# Refining a nanobody against 1,4-alpha-glucan branching enzyme

The target is a protein annotated as 1,4-alpha-glucan branching enzyme, and the sequence used here may be a single domain of it. The binding site spans several strands and their neighbouring loops, where charged and hydrophobic side chains lie close together.

Target sequence: MTSKTTRDHDTIRNWAEARGGRPSRVQGDRDGGLLRLDFGEPEEALEEIGWDEFFRIFDDRGLEFIYQDHLASGEESRFNRFVRTD

Starting nanobody: QVQLQESGGGLVQPGGSLRLSCAASGDISGLYEVGWYRQSPGKQRELVATIDFDGETDHVYSVKGRFTISRENAKNAWYLQMNSLKPEDTGVYYCHATNFLNRHSWGQGTQVTVSS

In silico complex, binder last:
Amino acid sequence: MTSKTTRDHDTIRNWAEARGGRPSRVQGDRDGGLLRLDFGEPEEALEEIGWDEFFRIFDDRGLEFIYQDHLASGEESRFNRFVRTD
Amino acid sequence: QVQLQESGGGLVQPGGSLRLSCAASGDISGLYEVGWYRQSPGKQRELVATIDFDGETDHVYSVKGRFTISRENAKNAWYLQMNSLKPEDTGVYYCHATNFLNRHSWGQGTQVTVSS
């Protein structure tokens, strides 16, 4: 159960892209700005955006990224969260 | 493999309340996020709210302050409390779960109709 925390854009992008993750936001949430990473087949509830826009929202919302590199089994983990910092 | 079953939908007047329930069975040990989605006729399925394994929640703006997602760990159940319902909340509500390997599971849906 080893998770890490970062605000570094390159760390987030590299972690996501290594796992096939695409920068996205929740589709149709006009004022929400909820960010997600989309893996595998595109999800209809998510809208892919560019990394520049993704990190603009990330910074504007005061978010940090919590993530895990590997499961206990050694498999790559796709666990990730975006949380607001106070 | 996770099986999800929704309940609690129905017909309600504007301003009313409903509580949806989602019961999970099967291999639930790897779930990292459960959410509620909804779909109105002719529209895409949209996210409503999520709760993760740590209990952190997200709600889309249109329901914030009116809907509350929660879970009951002892029963492997998740709830969506819907207050101050509006006609635009009408749709089929789906329970959704994602595990740590990004495998997705969906329930069959429960109809919510808000009509005067």

All structures and changes in binding described here come from computation, not measurement. Residues are numbered sequentially along each chain, not by an antibody scheme.

In the starting model, the nanobody's CDR2 loop faces target Leu34, Arg36 and Arg81, while CDR3 meets target Phe39, Leu71 and Arg78. All three CDRs touch target Phe79, and the framework adds further contacts. Each candidate is made from the best design so far, the parent, and is compared with it.

## Polar side chains in CDR3 and CDR2

The first candidate carries N102L, in CDR3, and is a poorer predicted binder than the starting design. Binder Asn102 rests against target Phe39 and Arg78, but with leucine there the complex cannot be modelled reliably. The two side chains are similar in size, so the site may prefer asparagine's polarity or its flat amide shape.

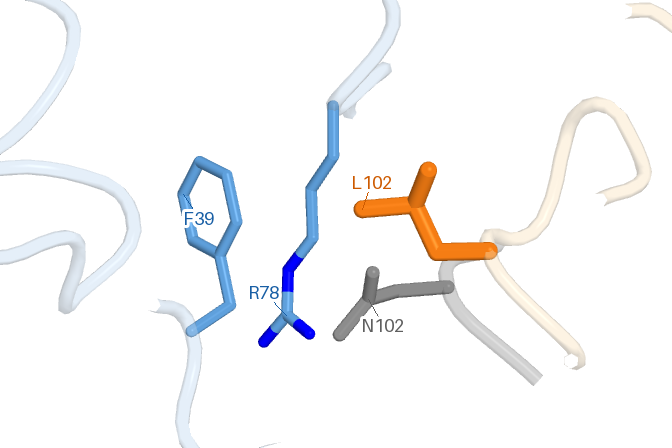
N102L beside target Phe39 and Arg78, with the old side chain in gray, the new one in orange and target residues in blue. Throughout, dashed lines are the polar contacts of just the one model drawn; the description keeps to bonds found in a majority of the models.

Combining I28V, E56D and N102Q also gives a poorer predicted binder. In the parent, Ile28 of CDR1 has no lasting contact with the target, Glu56 of CDR2 lies against target Arg81, and Asn102 meets target Phe39 and Arg78. All three mutations are conservative, yet the candidate's placement is uncertain, and none can be blamed individually.

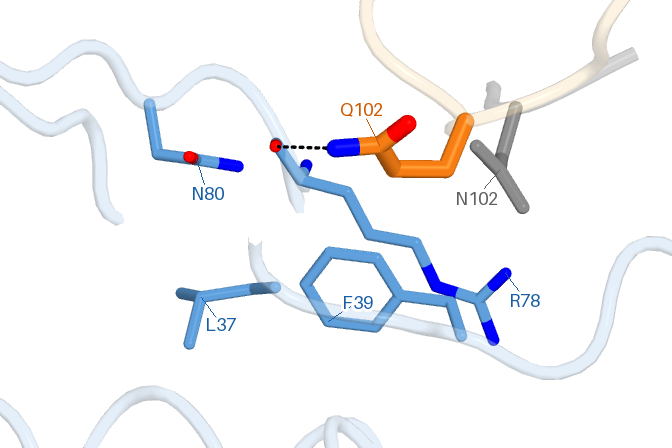
N102Q with target Leu37, Phe39, Arg78 and Asn80.

D58N, alone in CDR2, is inferior by the score. Binder Asp58 touches target Leu34 and forms a salt bridge, a pairing of opposite charges, with target Arg36. Asparagine keeps nearly the same shape without the charge, which suggests that the charge matters, although there is no dependable model of the new contacts. The starting design remains the parent.

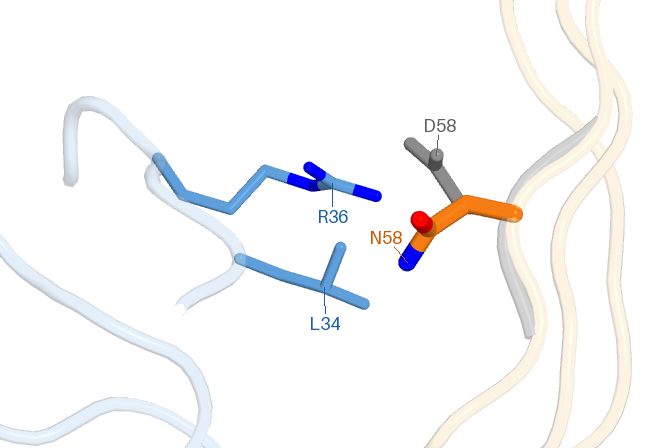
D58N laid onto the parent's pose, beside target Leu34 and Arg36.

## Around target Glu43 and Phe79

Together, Y32F, G55D, R103I and H104R make a better predicted binder. In CDR3, His104 only grazes target Glu43, whereas Arg104 forms salt bridges with target Asp38 and Glu43 and a hydrogen bond to the backbone of target Phe39. Arginine's long reach and positive charge suit this acidic patch. In CDR1, Phe32 sits against target Phe79 as tyrosine does, and binder positions 55 and 103 have no persistent contact before or after.

Arg104 is the most visible explanation, but its effect is not isolated. All four mutations are carried forward.

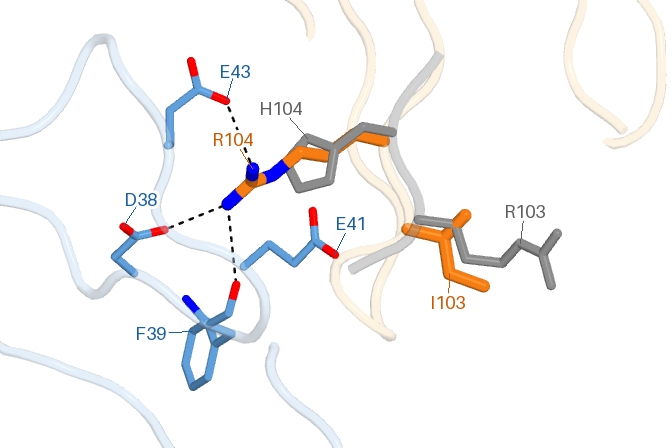
H104R and R103I with target Asp38, Phe39, Glu41 and Glu43.

On this new parent, F53I in CDR2 is far superior by the score. Binder Phe53 lies against target Met1 and Phe79, while the smaller Ile53 keeps no regular contact, and binder Arg104 also loses its salt bridge to target Asp38. These contacts do not explain the gain. One possibility is that the bulky ring is awkward to accommodate even though it touches the target. Ile53 joins the parent.

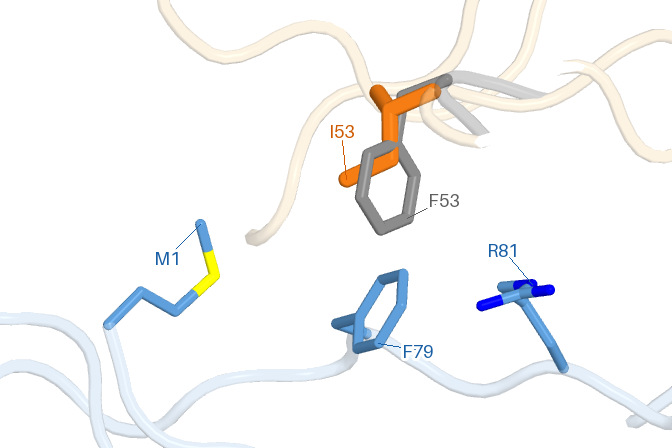
F53I with target Met1, Phe79 and Arg81.

## The acidic face of CDR2 and the neighbouring loops

A candidate with I28T, D54F, E56D and D58E is a far poorer predicted binder. Binder Phe54 lies against target Phe79 and Arg81 but gives up aspartate's salt bridge to that arginine, while binder Asp56 gains one. Binder Glu58 still touches target Leu34 but no longer pairs with Arg36, and binder position 28 stays out of contact.

Elsewhere, CDR3 gains polar contacts, but framework Arg45 and Tyr61 lose backbone hydrogen bonds with target Glu44 and Asp29. The cost cannot be divided among the mutations, though position 58 shows that keeping a charge need not keep a salt bridge.

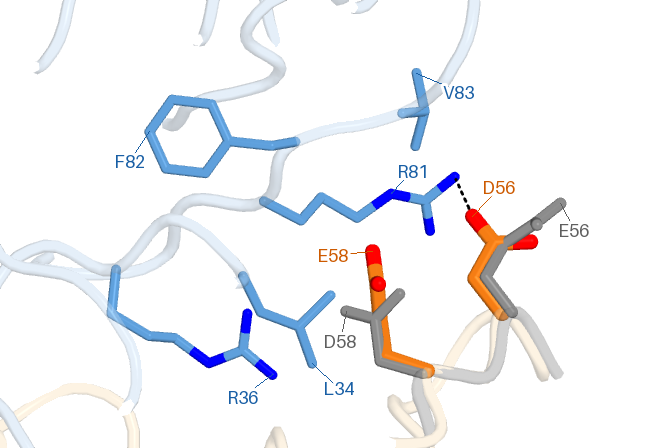
D58E and E56D with target Leu34, Arg36, Arg81, Phe82 and Val83.

The set F32W, D54Y, D58E and R104K is inferior by the score. Binder Trp32 reaches target Arg81 as well as Phe79, and binder Lys104 preserves the pairing with target Glu43. However, binder Tyr54 trades the salt bridge to target Arg81 for contact with Phe79, and framework Arg45 lets go of target Glu44. Binder Glu58 again misses target Arg36, perhaps because its extra carbon misplaces the charge.

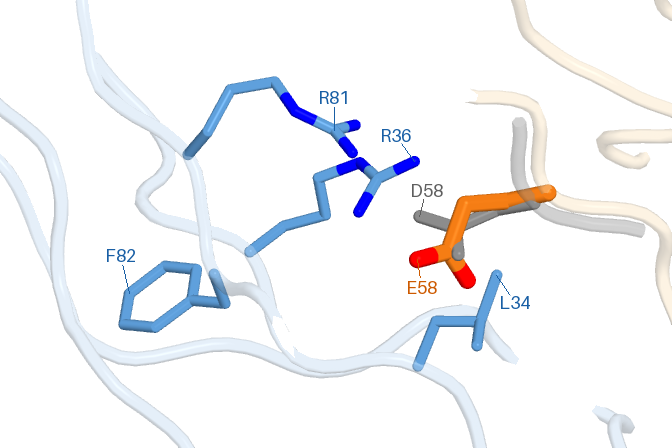
D58E with target Leu34, Arg36, Arg81 and Phe82.

With F32L, D54V, E56Q and R104V, the nanobody becomes a far poorer predicted binder. The mutations remove the ring that meets target Phe79, the acids near target Arg81 and the positive charge paired with target Glu43. No trustworthy complex emerges, so the loss of charge matching is only a plausible cause.

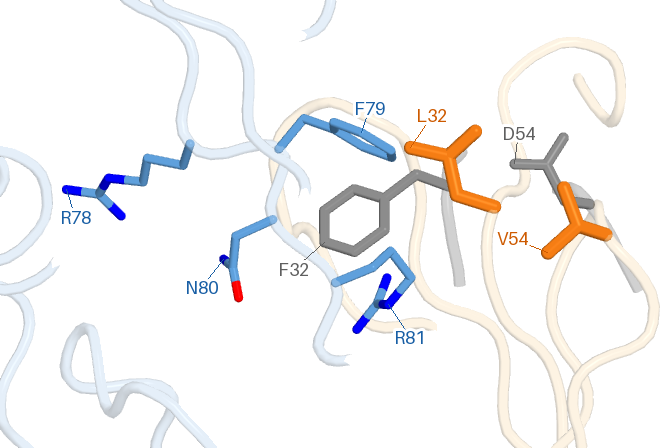
F32L and D54V with target Arg78, Phe79, Asn80 and Arg81.

The next candidate carries F32Y, D52T, E56N and L101F and is far inferior by the score. Binder Tyr32 still meets target Phe79, binder Phe101 takes over leucine's contacts with target Leu71 and Glu75, and binder Asn56 only skims the surface. Binder Thr52 stays against target Arg81 but cannot form aspartate's salt bridge. That loss may contribute, as may the lost links from binder Glu33 to target Arg36 and from framework Arg45 to target Glu44.

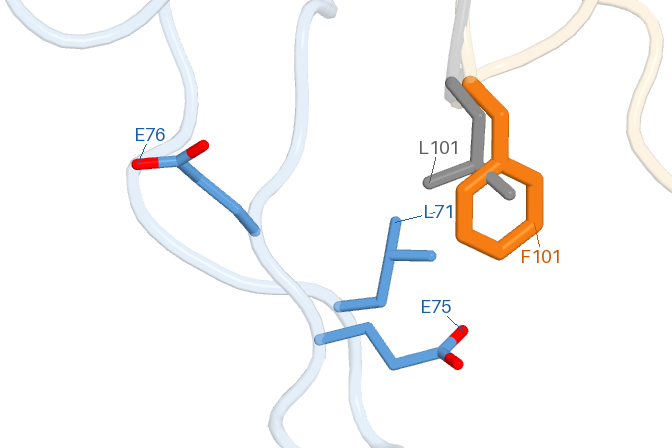
L101F with target Leu71, Glu75 and Glu76.

F32Y, D58F, F100E and L101R together yield a far poorer predicted binder. In the parent's CDR3, Phe100 nestles among target Met1, Leu71 and Phe79, and Leu101 touches target Leu71 and Glu75. The candidate puts charges against this largely hydrophobic patch and also removes the acid that pairs with target Arg36. Either could be costly, but the modelled arrangement is too uncertain to tell.

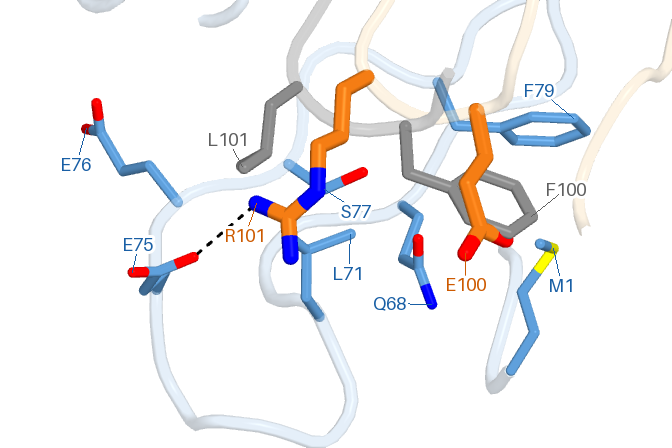
F100E and L101R with nearby target residues, including Met1, Leu71, Glu75 and Phe79.

D54Q by itself leaves predicted binding about unchanged. Binder Asp54 lies against target Arg81 and forms a salt bridge with it, whereas Gln54 merely brushes target Met1. The bridge therefore seems dispensable, possibly because binder Asp52 also pairs with that arginine. This cautions against blaming the earlier setbacks on the loss of charge at position 54 alone. The parent keeps Asp54.

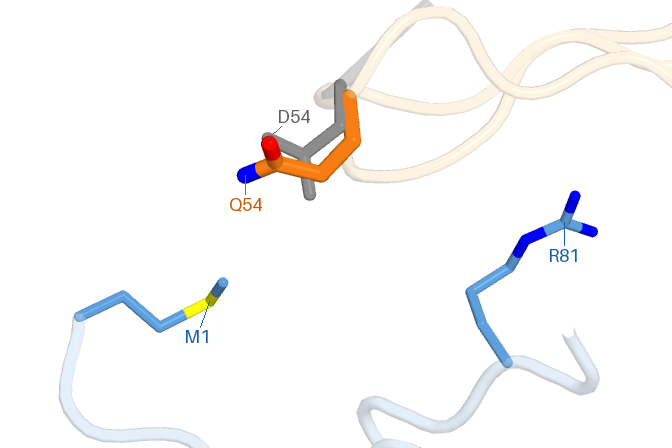
D54Q with target Met1 and Arg81.

The combination of F32T, E56D, D58L and R104K is far inferior by the score. Binder Thr32 and Lys104 retain their respective target partners, Phe79 and Glu43, and binder Asp56 gains a salt bridge to target Arg81. Binder Leu58 keeps the contact with target Leu34, but target Arg36 loses both its salt bridge to that position and its hydrogen bond to binder Thr50. Stripping partners from this arginine is a plausible cost, although framework Arg45 also separates from target Glu44.

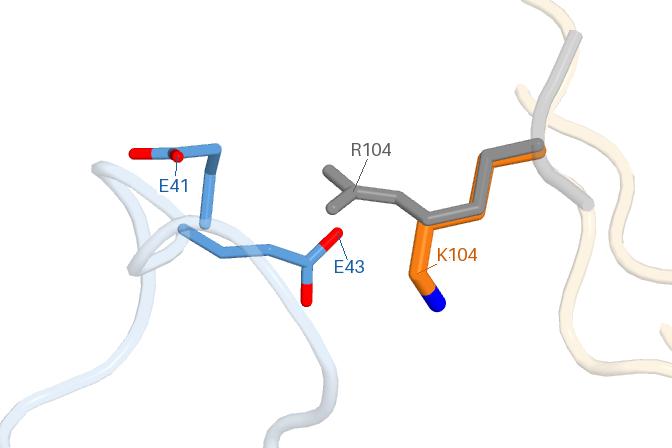
R104K with target Glu41 and Glu43.

## Along the strand bearing target Arg81

G30S, E56D and T98L produce a far better predicted binder. Where binder Glu56 hardly meets target Arg81, the shorter Asp56 forms a salt bridge with it. Position 30 in CDR1 and position 98 in CDR3 have no stable target contact in either form, though they might influence loop shape. Binder Ile53 now reaches target Phe79, and binder Arg104 regains target Asp38.

It is tempting to credit E56D, but that mutation also appears in candidates that fare worse, and here it is not tested alone. All three mutations pass into the parent.

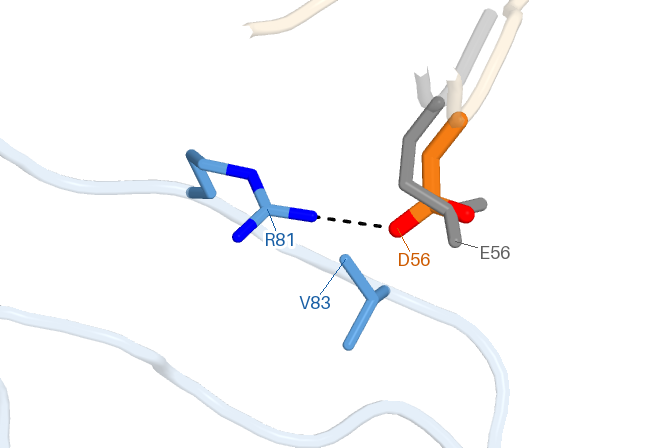
E56D with target Arg81 and Val83.

Changing the same position again, with D56Q, gives a candidate about level with the parent by the score. Binder Gln56 gives up the salt bridge to target Arg81, instead hydrogen bonding to the backbone of target Phe82 and lying against Val83 and Arg84. Binder Thr57 and Asp58 also gain polar contacts with target Arg84. Either these contacts compensate or the original bridge contributes little. Asp56 is retained.

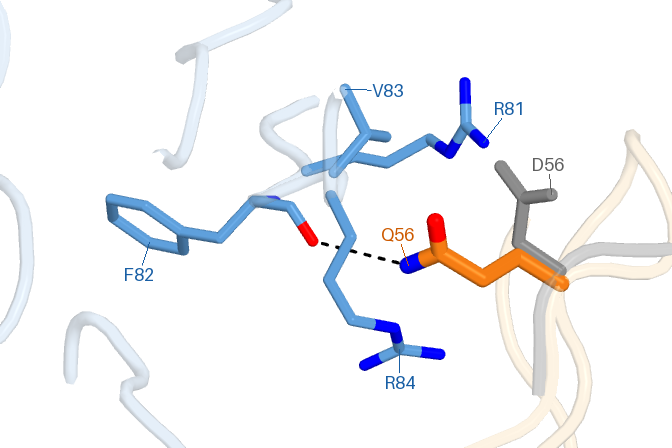
D56Q with target Arg81, Phe82, Val83 and Arg84.

## CDR3 and the target loop from Leu71 to Phe79

The candidate bearing D54V, F100Y and L101Y is a far poorer predicted binder. Binder Val54 loses the salt bridge to target Arg81, and framework Arg45 loses its own to target Glu44. Unlike phenylalanine, binder Tyr100 neither touches target Met1 nor makes a backbone hydrogen bond with target Phe79, so its added hydroxyl may fit this patch badly. Binder Tyr101 adds hydrogen bonds to target Glu75 and Arg78, but these are not enough to rescue the combination.

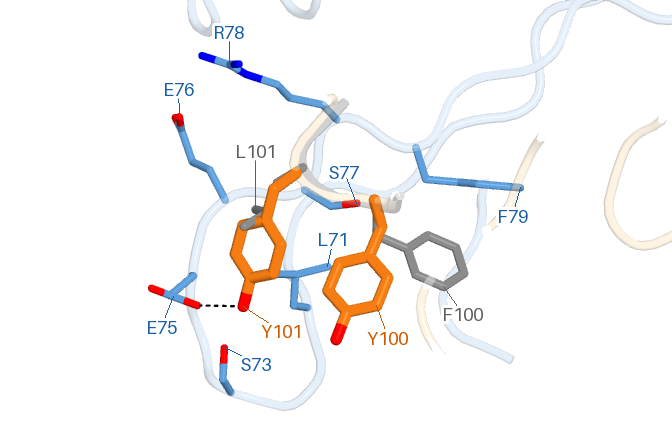
F100Y and L101Y with target residues including Leu71, Glu75, Arg78 and Phe79.

F32W, D55G, N102Q and I103V are, as a group, inferior by the score. Binder Trp32 keeps the contacts with target Phe79 and Arg81, and binder Gln102 keeps those with target Phe39 and Arg78. Binder positions 55 and 103 still have no regular partner. Apart from binder Ile53 slipping off target Phe79, the contacts offer little explanation.

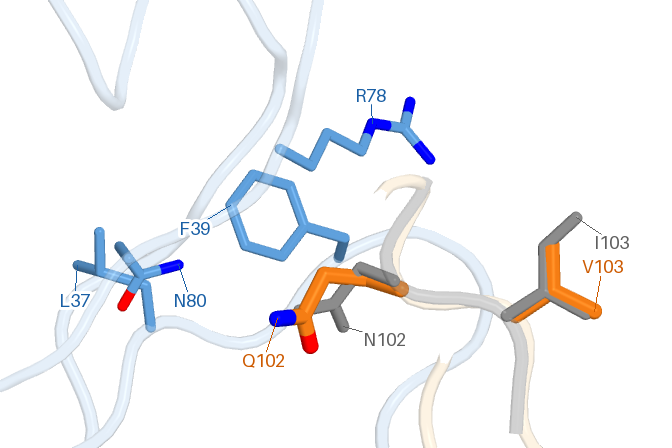
N102Q and I103V with target Leu37, Phe39, Arg78 and Asn80.

Introducing D52L, N102M and R104H makes a far poorer predicted binder. The parent's Asp52 pairs with target Arg81, its Asn102 sits by target Phe39 and Arg78, and its Arg104 pairs with target Asp38 and Glu43. Leucine and methionine are nonpolar, and histidine is shorter than arginine and mostly uncharged. Lost polar complementarity is a reasonable inference, although the candidate cannot be placed on the target with confidence.

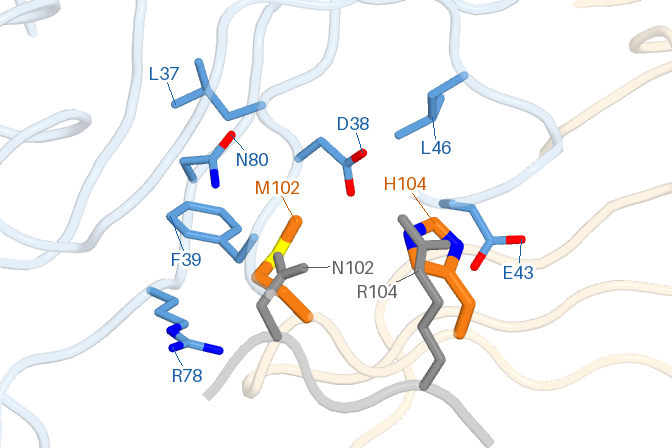
N102M and R104H with target residues including Asp38, Phe39, Glu43 and Arg78.

A candidate with F32Y, D52E, D58L and F100Y is far inferior by the score. Binder Glu52 preserves the salt bridge to target Arg81, but binder Tyr32 loses touch with that arginine. Binder Leu58 holds neither target Leu34 nor Arg36, and binder Thr50 loses its hydrogen bond to the latter. Binder Tyr100 again lacks the backbone hydrogen bond to target Phe79, though this time it reaches Met1. The losses at positions 58 and 100 echo earlier candidates without isolating a cause.

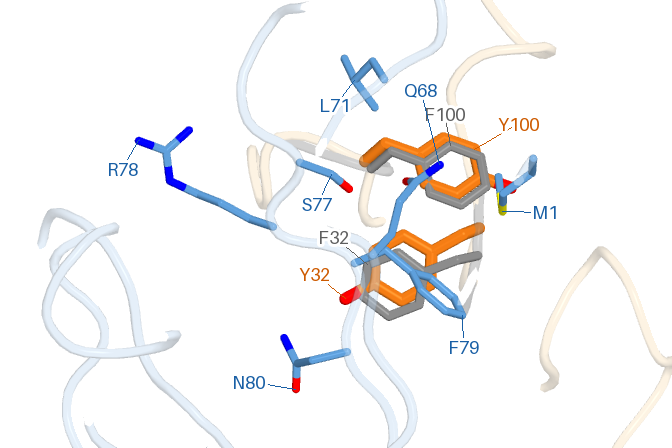
F100Y and F32Y with target residues including Met1, Leu71, Arg78 and Phe79.

F100M alone is about as good a predicted binder as the parent. Binder Met100 reproduces phenylalanine's contacts with target Met1, Leu71 and Phe79, along with the backbone hydrogen bonds to target Arg78 and Phe79. A flexible hydrophobic side chain apparently serves as well as the ring. Salt bridges from binder Asp56 to target Arg81 and from binder Arg104 to target Glu43 disappear with no clear net cost. The parent keeps Phe100.

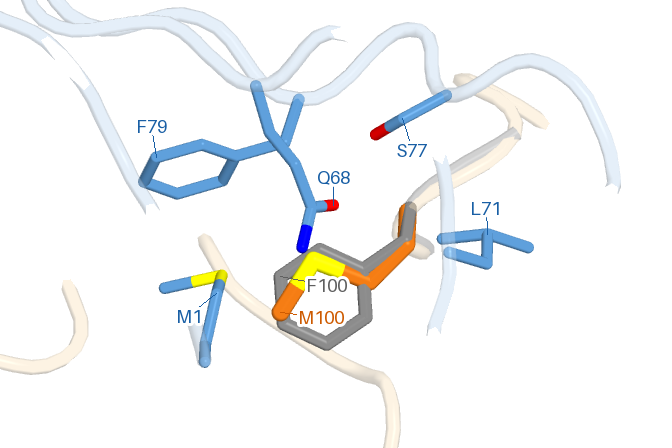
F100M with target Met1, Gln68, Leu71, Ser77 and Phe79.

## The whole interface

The best design overall carries G30S, Y32F, F53I, G55D, E56D, T98L, R103I and H104R. It is a far better predicted binder than the starting nanobody, and its interface is modelled with confidence.

Final nanobody: QVQLQESGGGLVQPGGSLRLSCAASGDISSLFEVGWYRQSPGKQRELVATIDIDDDTDHVYSVKGRFTISRENAKNAWYLQMNSLKPEDTGVYYCHALNFLNIRSWGQGTQVTVSS

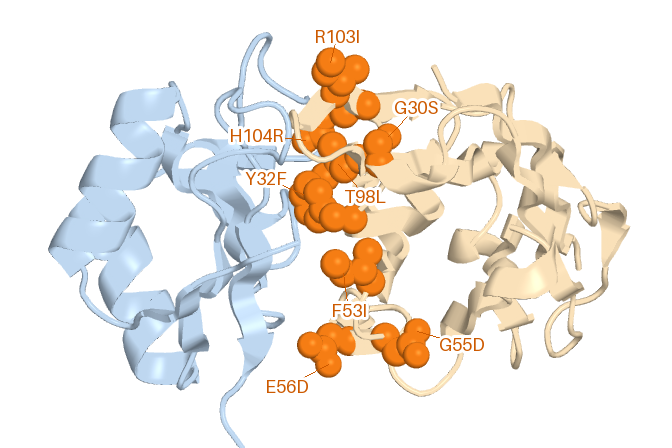
The final complex, with the target in pale blue, the binder in pale orange and side chains that differ from the start as orange spheres.

The predictions favor an acidic CDR2 facing the target's arginines. The clearest case is binder Asp58, which pairs with target Arg36, supported by binder Glu33 and Thr50. Every candidate that replaces it fares worse, even with asparagine or glutamate. Binder Asp52, opposite target Arg81, also looks worth keeping, though it is only changed in combinations. Binder positions 54 and 56 are more forgiving, since each separately accepts glutamine.

Around target Met1, Leu71 and Phe79, the predictions favor hydrophobic binder side chains: phenylalanine or methionine at 100 with its backbone hydrogen bonds intact, isoleucine over phenylalanine at 53 and, on less direct evidence, phenylalanine at 32 and leucine at 101. Further along CDR3, they favor the small, polar Asn102 beside target Phe39 and Arg78, and the long, positive Arg104 toward target Asp38 and Glu43, although that arginine is never tested alone.

The changes to avoid are those that accompany poorer predicted binding: taking partners away from target Arg36, putting charges or tyrosine at binder positions 100 and 101, making position 102 longer or nonpolar, and loosening the hold of framework Arg45 on target Glu44.